The target was a lipocalin-like domain-containing protein from Polaribacter, and the sequence used here may be just one domain of it. The site was a surface of beta strands and their connecting loops, and facing it was a helical minibinder of 87 residues.

The target sequence: MKNIFKLLFVTLLLVMACQSTSIKNEDVLGSWIDLSEAKLNFTLLENGVARSDNMETLLYQKWELKGDSLILTMKSIGNGASSIDKMAYKIEMPNSNKMILFTEYGSNEYLKKE

The starting binder: MVSNDLKRAVYFLVRLLKAGAYEEVIHELQGMSKKEIIKIFYELLEEASEKKKKRIKKFLKKLEKDGDSVSAVEILQFLESLIKEDQ

Folding the sequences together gives this model.
Amino acid sequence: MKNIFKLLFVTLLLVMACQSTSIKNEDVLGSWIDLSEAKLNFTLLENGVARSDNMETLLYQKWELKGDSLILTMKSIGNGASSIDKMAYKIEMPNSNKMILFTEYGSNEYLKKE
Amino acid sequence: MVSNDLKRAVYFLVRLLKAGAYEEVIHELQGMSKKEIIKIFYELLEEASEKKKKRIKKFLKKLEKDGDSVSAVEILQFLESLIKEDQ
């Protein structure tokens, strides 16, 4: 009884690991067009460099991929003040040209610019 | 019950959100104190539908407990989700 449960648990963990497809750094590189009304377009470059493509008050600076999380470092500017914040998003890529970033409140979809 | 200045600020932010002027919302939020942001959310709570009140109360608890770690971007994302719920 106990040995069967341990074997099933180990097998389940192995199946989860085999089914988990890690998103790699090279997969997220490029320019991404925000499909939402916000239109917050950004580019992810080599060496963890990020930039905003069409924004002046929200400046993406850095990115890091940790497992299923994309961490973006952003500078927000307004009313004579600025702050730098790290935002962690769960990331999914249904294909090489589509990125989905999830927040606690919803998700945003992006298409890779050609 | 609530000052006219606060109501005007809330109306202005909601108008910006509905117009998709998200950079302008970031601009306004960045300059606000935690206390000012919390007051705005209490005003939103007063005018919200019953469905939205539960979500706003939950976000208010986060702001009151952990507001220094809640960025303007996260506040914008929450506000956007409230607007999308009407559609």

Every structure and every verdict on binding here came from computation, and none from experiment. A script chose the replacements, and each variant was built on the best design so far and compared with it.

## Variant 1: position 73

Think of Val73→Pro as a predicted upgrade to binding. In the binder's fifth helix, valine had packed against the target's Leu58 and Met74. Proline kept both and added the target's Met87, which the neighbouring binder residue, Glu74, now touched as well.

Proline often disrupts a helix, but it is well tolerated near the start of one, as here, and its ring probably fitted this hydrophobic patch more fully. We carried Pro73 forward.

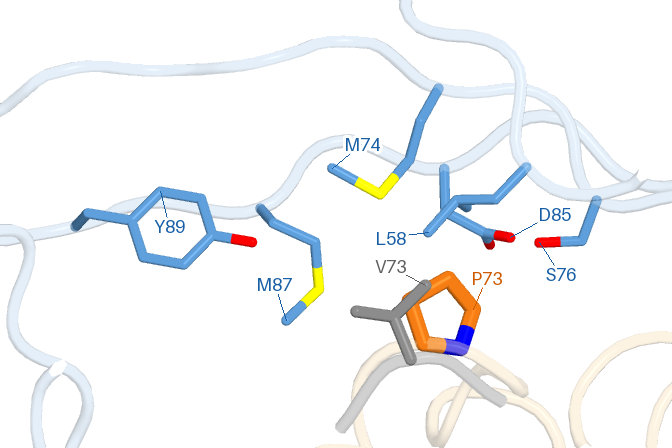
Val73→Pro near the target's Leu58, Met74 and Met87, with the old side chain in gray, the new one in orange and target residues in blue. Only one of the repeated predictions is pictured each time, with dashes for its possible hydrogen bonds; some don't hold up in repeat predictions, and the text doesn't count them.

## Variant 2: position 71

When we put Ser71→Tyr into the binder, predicted affinity fell sharply. The serine sat in the loop before the fifth helix, resting against the target's Asp85. With tyrosine, the complex could not be modelled with confidence, so we had no new contacts to read. A large ring may simply have been too much for this spot, and serine stayed.

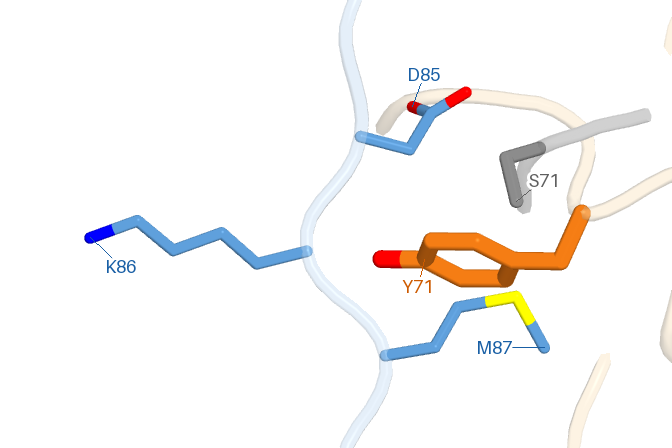
Ser71→Tyr beside the target's Asp85, Lys86 and Met87.

## Variant 3: position 26

Our note on Ile26→Thr, going by the prediction: probably a much worse binder. From the binder's second helix, isoleucine had packed against the target's Thr57 and Ser76. Threonine only grazed those two and Leu58, and a hydrogen bond gained between binder Glu23 and target Thr57 did not make up the difference.

Both side chains branch at the same carbon, but threonine is shorter and polar, so it likely left the space underfilled. We kept isoleucine.

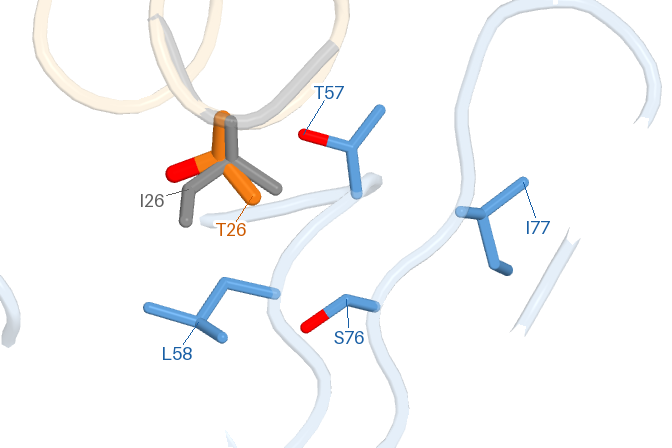
Ile26→Thr with the target's Thr57, Leu58, Ser76 and Ile77.

## Variant 4: position 26

Predicted binding after Ile26→Tyr was greatly reduced. In place of isoleucine's packing on the target's Thr57 and Ser76, we got no dependable arrangement of the two proteins. With a smaller and a larger side chain both faring badly, the position seemed to need a close fit, although both also brought a hydroxyl group. Ile26 remained.

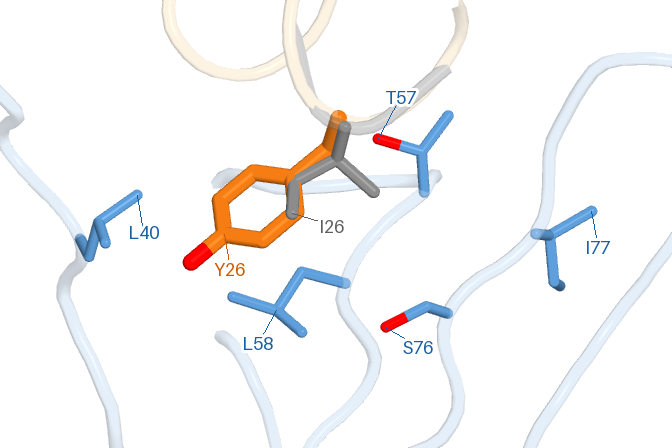
Ile26→Tyr among the target's Leu40, Thr57, Leu58, Ser76 and Ile77.

## Variant 5: position 78

Think of Phe78→Lys as a large downgrade to modelled binding. This phenylalanine, in the fifth helix, lay against Tyr105 in a target loop. The lysine variant gave no reliable model of the complex. Trading a flat, nonpolar ring for a flexible, charged chain plausibly removed part of the tyrosine's resting place, and we left it behind.

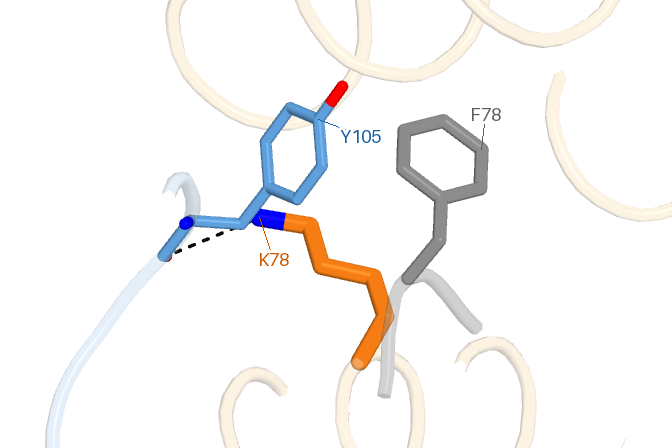
Phe78→Lys next to the target's Tyr105.

## Variant 6: position 84

With Lys84→Met in the binder, computed affinity dropped. The lysine, late in the fifth helix, had made a hydrogen bond to the target's Asn108. Methionine has similar reach but no amino group to donate that bond, and it found no lasting contact with the target. Binder His27 gained packing on target Thr57, but the lost polar link may have mattered more. Lysine stayed.

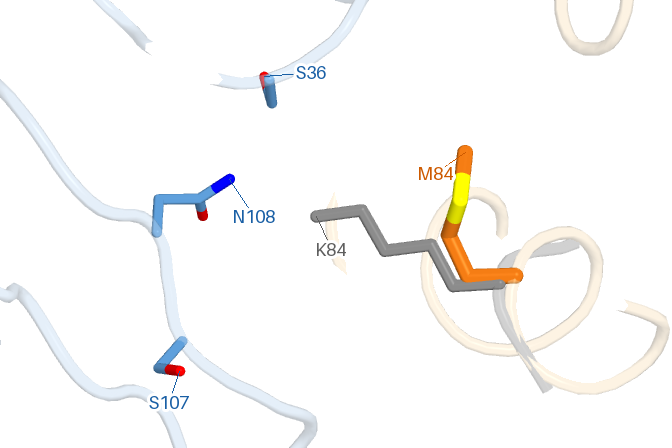
Lys84→Met near the target's Ser36, Ser107 and Asn108.

## Variant 7: position 78

The prediction marked Phe78→Trp as probably a worse binder. Tryptophan packed on the target's Tyr105 just as phenylalanine had, and binder Glu80 even gained a hydrogen bond to target Ser36, so the contacts did not explain the decline.

Keeping an aromatic ring cost less than lysine had, but the larger ring may have fitted less neatly. We held on to Phe78.

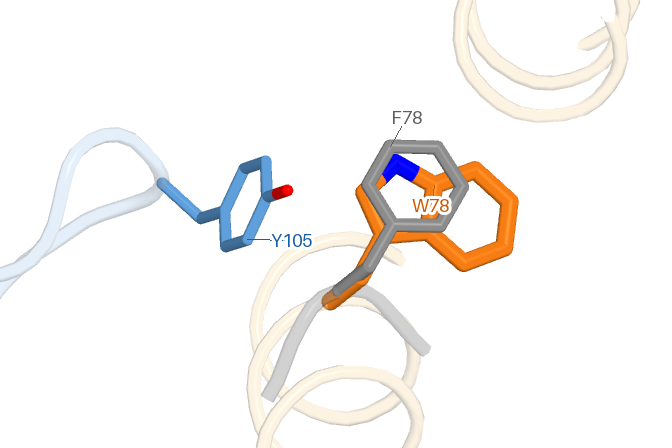
Phe78→Trp against the target's Tyr105.

## Variant 8: position 81

Modelled binding after Ser81→His was improved. The serine, in the fifth helix, had touched only the target's Tyr105. Histidine kept that contact, extended along the target's Gly106 and Ser107, and made a hydrogen bond to its Asn108. Elsewhere, binder Gln77 lost its hydrogen bond to target Tyr89.

Histidine offers both a flat face for packing and nitrogens for hydrogen bonding, which probably suited this stretch of small and polar residues. His81 joined Pro73 in the best design so far.

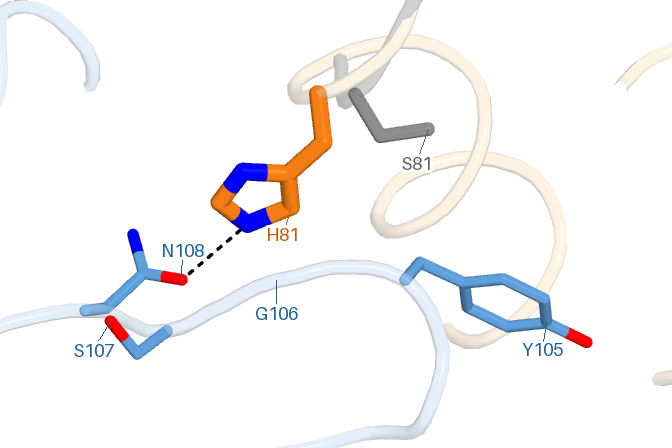
Ser81→His alongside the target's Tyr105, Gly106, Ser107 and Asn108.

## Variant 9: position 74

Think of Glu74→Leu as a steep downgrade in predicted binding. The glutamate, in the fifth helix, had packed on the target's Met87 and Tyr105 and hydrogen-bonded to that tyrosine, while sitting near the like charge of target Glu104. Leucine kept only Met87. Binder Lys62 also lost a hydrogen bond to Tyr105, while binder Glu28 gained a backbone one to target Asn79.

You might have expected that removing a repulsion would help, but the hold on Tyr105 appeared to be worth more. Glutamate stayed.

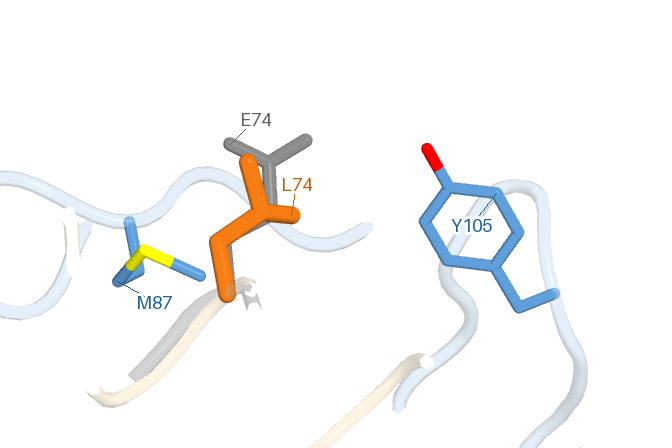
Glu74→Leu with the target's Met87 and Tyr105.

## Variant 10: position 74

When Glu74→Asp went into the binder, predicted affinity fell a long way. Aspartate kept the packing on the target's Met87 and Tyr105, kept the hydrogen bond, and was no longer close to target Glu104. Farther off, binder Glu23 gained packing on the target's Glu56 and Thr57, which brought it near Glu56's like charge.

The local contacts offered no clear explanation. Perhaps a side chain one carbon shorter reached the same partners only with poorer geometry. We kept Glu74.

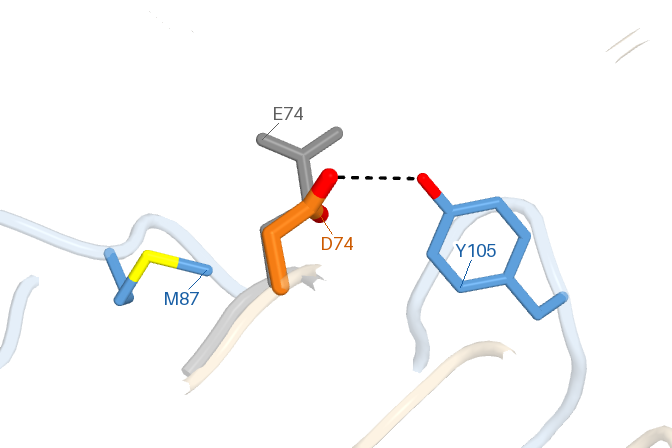
Glu74→Asp beside the target's Met87 and Tyr105.

## Variant 11: position 30

Our note on Gln30→Met read: probably a better binder, as computed. From the second helix, glutamine had lain across the target's Ser76, Ile77, Gly78, Ala81 and Ser82, with a hydrogen bond to Ser83. Methionine kept all that packing and gave up the hydrogen bond.

A polar amide pays a price for shedding water, so a similarly long, nonpolar chain may have been the cheaper way to cover these mostly small residues. We carried Met30 forward with Pro73 and His81.

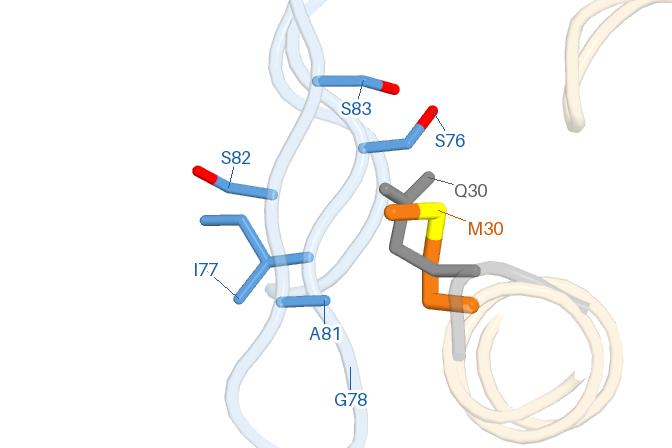
Gln30→Met over the target's Ser76, Ile77, Gly78, Ala81, Ser82 and Ser83.

## Variant 12: position 59

Binding after Phe59→Lys was predicted to be much reduced. Phenylalanine had reached the target's Tyr105 from the binder's fourth helix, and lysine still packed there. Meanwhile, binder Gln77 traded its hydrogen bond to target Asn108 for packing and a hydrogen bond with target Tyr89.

As at position 78, a charged chain seemed a poor substitute for a ring beside this tyrosine, and it may also have unsettled the binder's own packing. Phe59 remained.

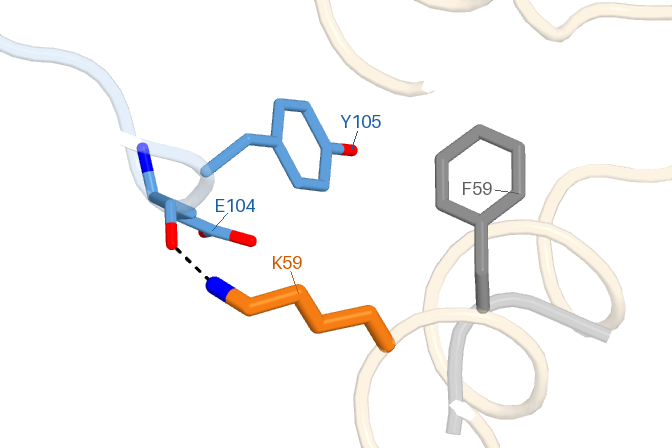
Phe59→Lys near the target's Glu104 and Tyr105.

## Variant 13: position 30

Think of Met30→Ile as a step down in expected binding. Isoleucine kept methionine's contacts with the target's Ser76, Ile77, Gly78 and Ala81, but lost Ser82. Being hydrophobic was apparently not enough. Glutamine and methionine had both spanned the whole patch, which the shorter, branched chain probably could not do, so methionine stayed.

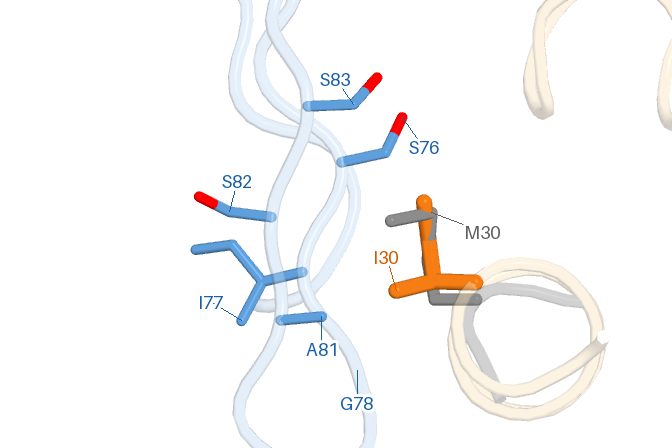
Met30→Ile facing the target's Ser76, Ile77, Gly78, Ala81, Ser82 and Ser83.

## Variant 14: position 71

When we put Ser71→Tyr into the binder again, now alongside Met30 and His81, computed affinity fell sharply. This time the model could be read. Tyrosine rested on the target's Asp85, as serine had, with no new partner, and binder Gln77 lost its hydrogen bond to target Asn108.

Those small changes hardly accounted for so large a drop, but two poor results suggested that this loop disliked the bulk. We kept serine.

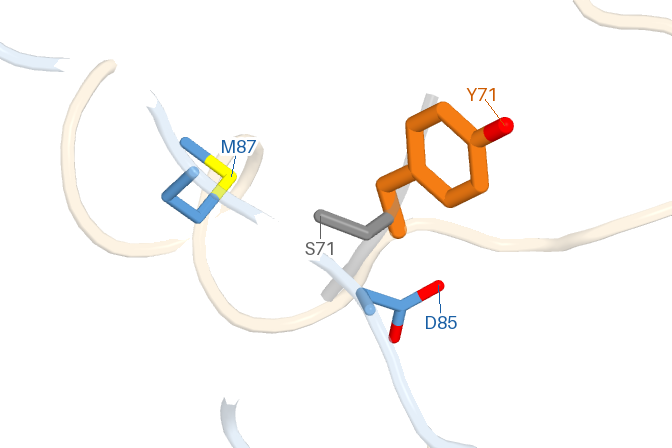
Ser71→Tyr with the target's Asp85 and Met87.

## Variant 15: position 74

The computed verdict on Glu74→Ala was probably a worse binder. Alanine still touched the target's Met87 and removed the like charge near target Glu104, but it lost both the packing and the hydrogen bond with target Tyr105. Binder Gln77 again switched from the target's Asn108 to its Tyr89.

The decline was milder than with leucine or aspartate, though against a different best design. Taken together, the three suggested that glutamate's length and polar tip both mattered, and it stayed.

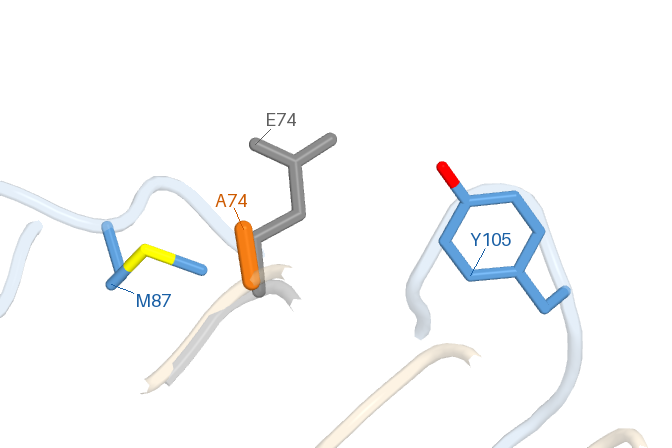
Glu74→Ala near the target's Met87 and Tyr105.

## Variant 16: position 58

Predicted binding after Lys58→Asp was about unchanged. The lysine, in the fourth helix, had only brushed the target's Glu104, and aspartate made no consistent contact. Even reversing the charge mattered little, presumably because the position lay at the rim of the interface. The replacement was not carried forward.

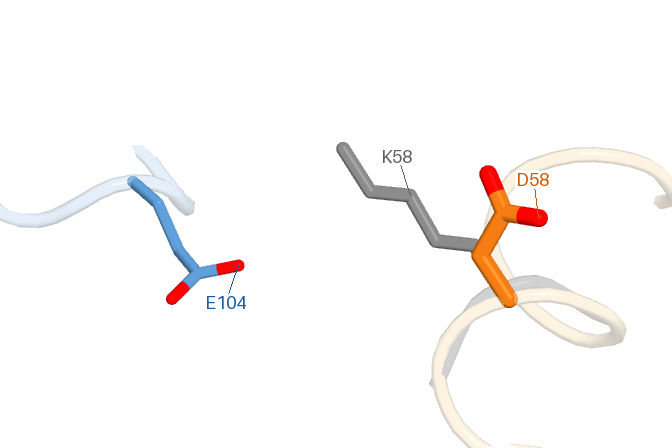
Lys58→Asp beside the target's Glu104.

## What the predictions favored

The best design overall was variant 11, carrying Gln30→Met/Val73→Pro/Ser81→His. It was predicted to bind far better than the start, and its interface was modelled with confidence.

The final binder: MVSNDLKRAVYFLVRLLKAGAYEEVIHELMGMSKKEIIKIFYELLEEASEKKKKRIKKFLKKLEKDGDSVSAPEILQFLEHLIKEDQ

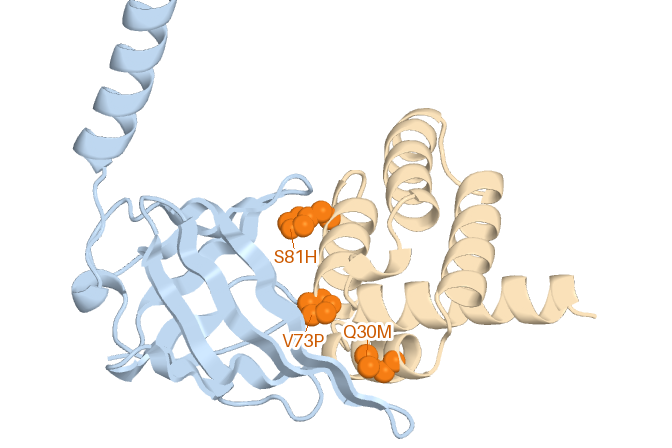
The whole final complex, with the target in pale blue, the binder in pale orange and the side chains that differ from the start as orange spheres.

So what did this target want? The predictions favored a binder that surrounded the target's Tyr105, with phenylalanines at 59 and 78, a full-length glutamate at 74, and a histidine at 81 that also reached target Asn108. Lysine was preferred to methionine at 84. Binder Lys62 formed a salt bridge with target Glu104, although it was never varied.

Across the rest of the site, they favored well-fitted nonpolar side chains: proline at 73 against the target's Leu58, Met74 and Met87, isoleucine at 26 against its Thr57 and Ser76, and a long, unbranched methionine at 30 over the patch from its Ser76 to Ser82.

The things to avoid, by these predictions, were tyrosine at binder positions 26 or 71, tryptophan at 78, lysine in place of either phenylalanine, and shorter side chains at 26, 30 or 74.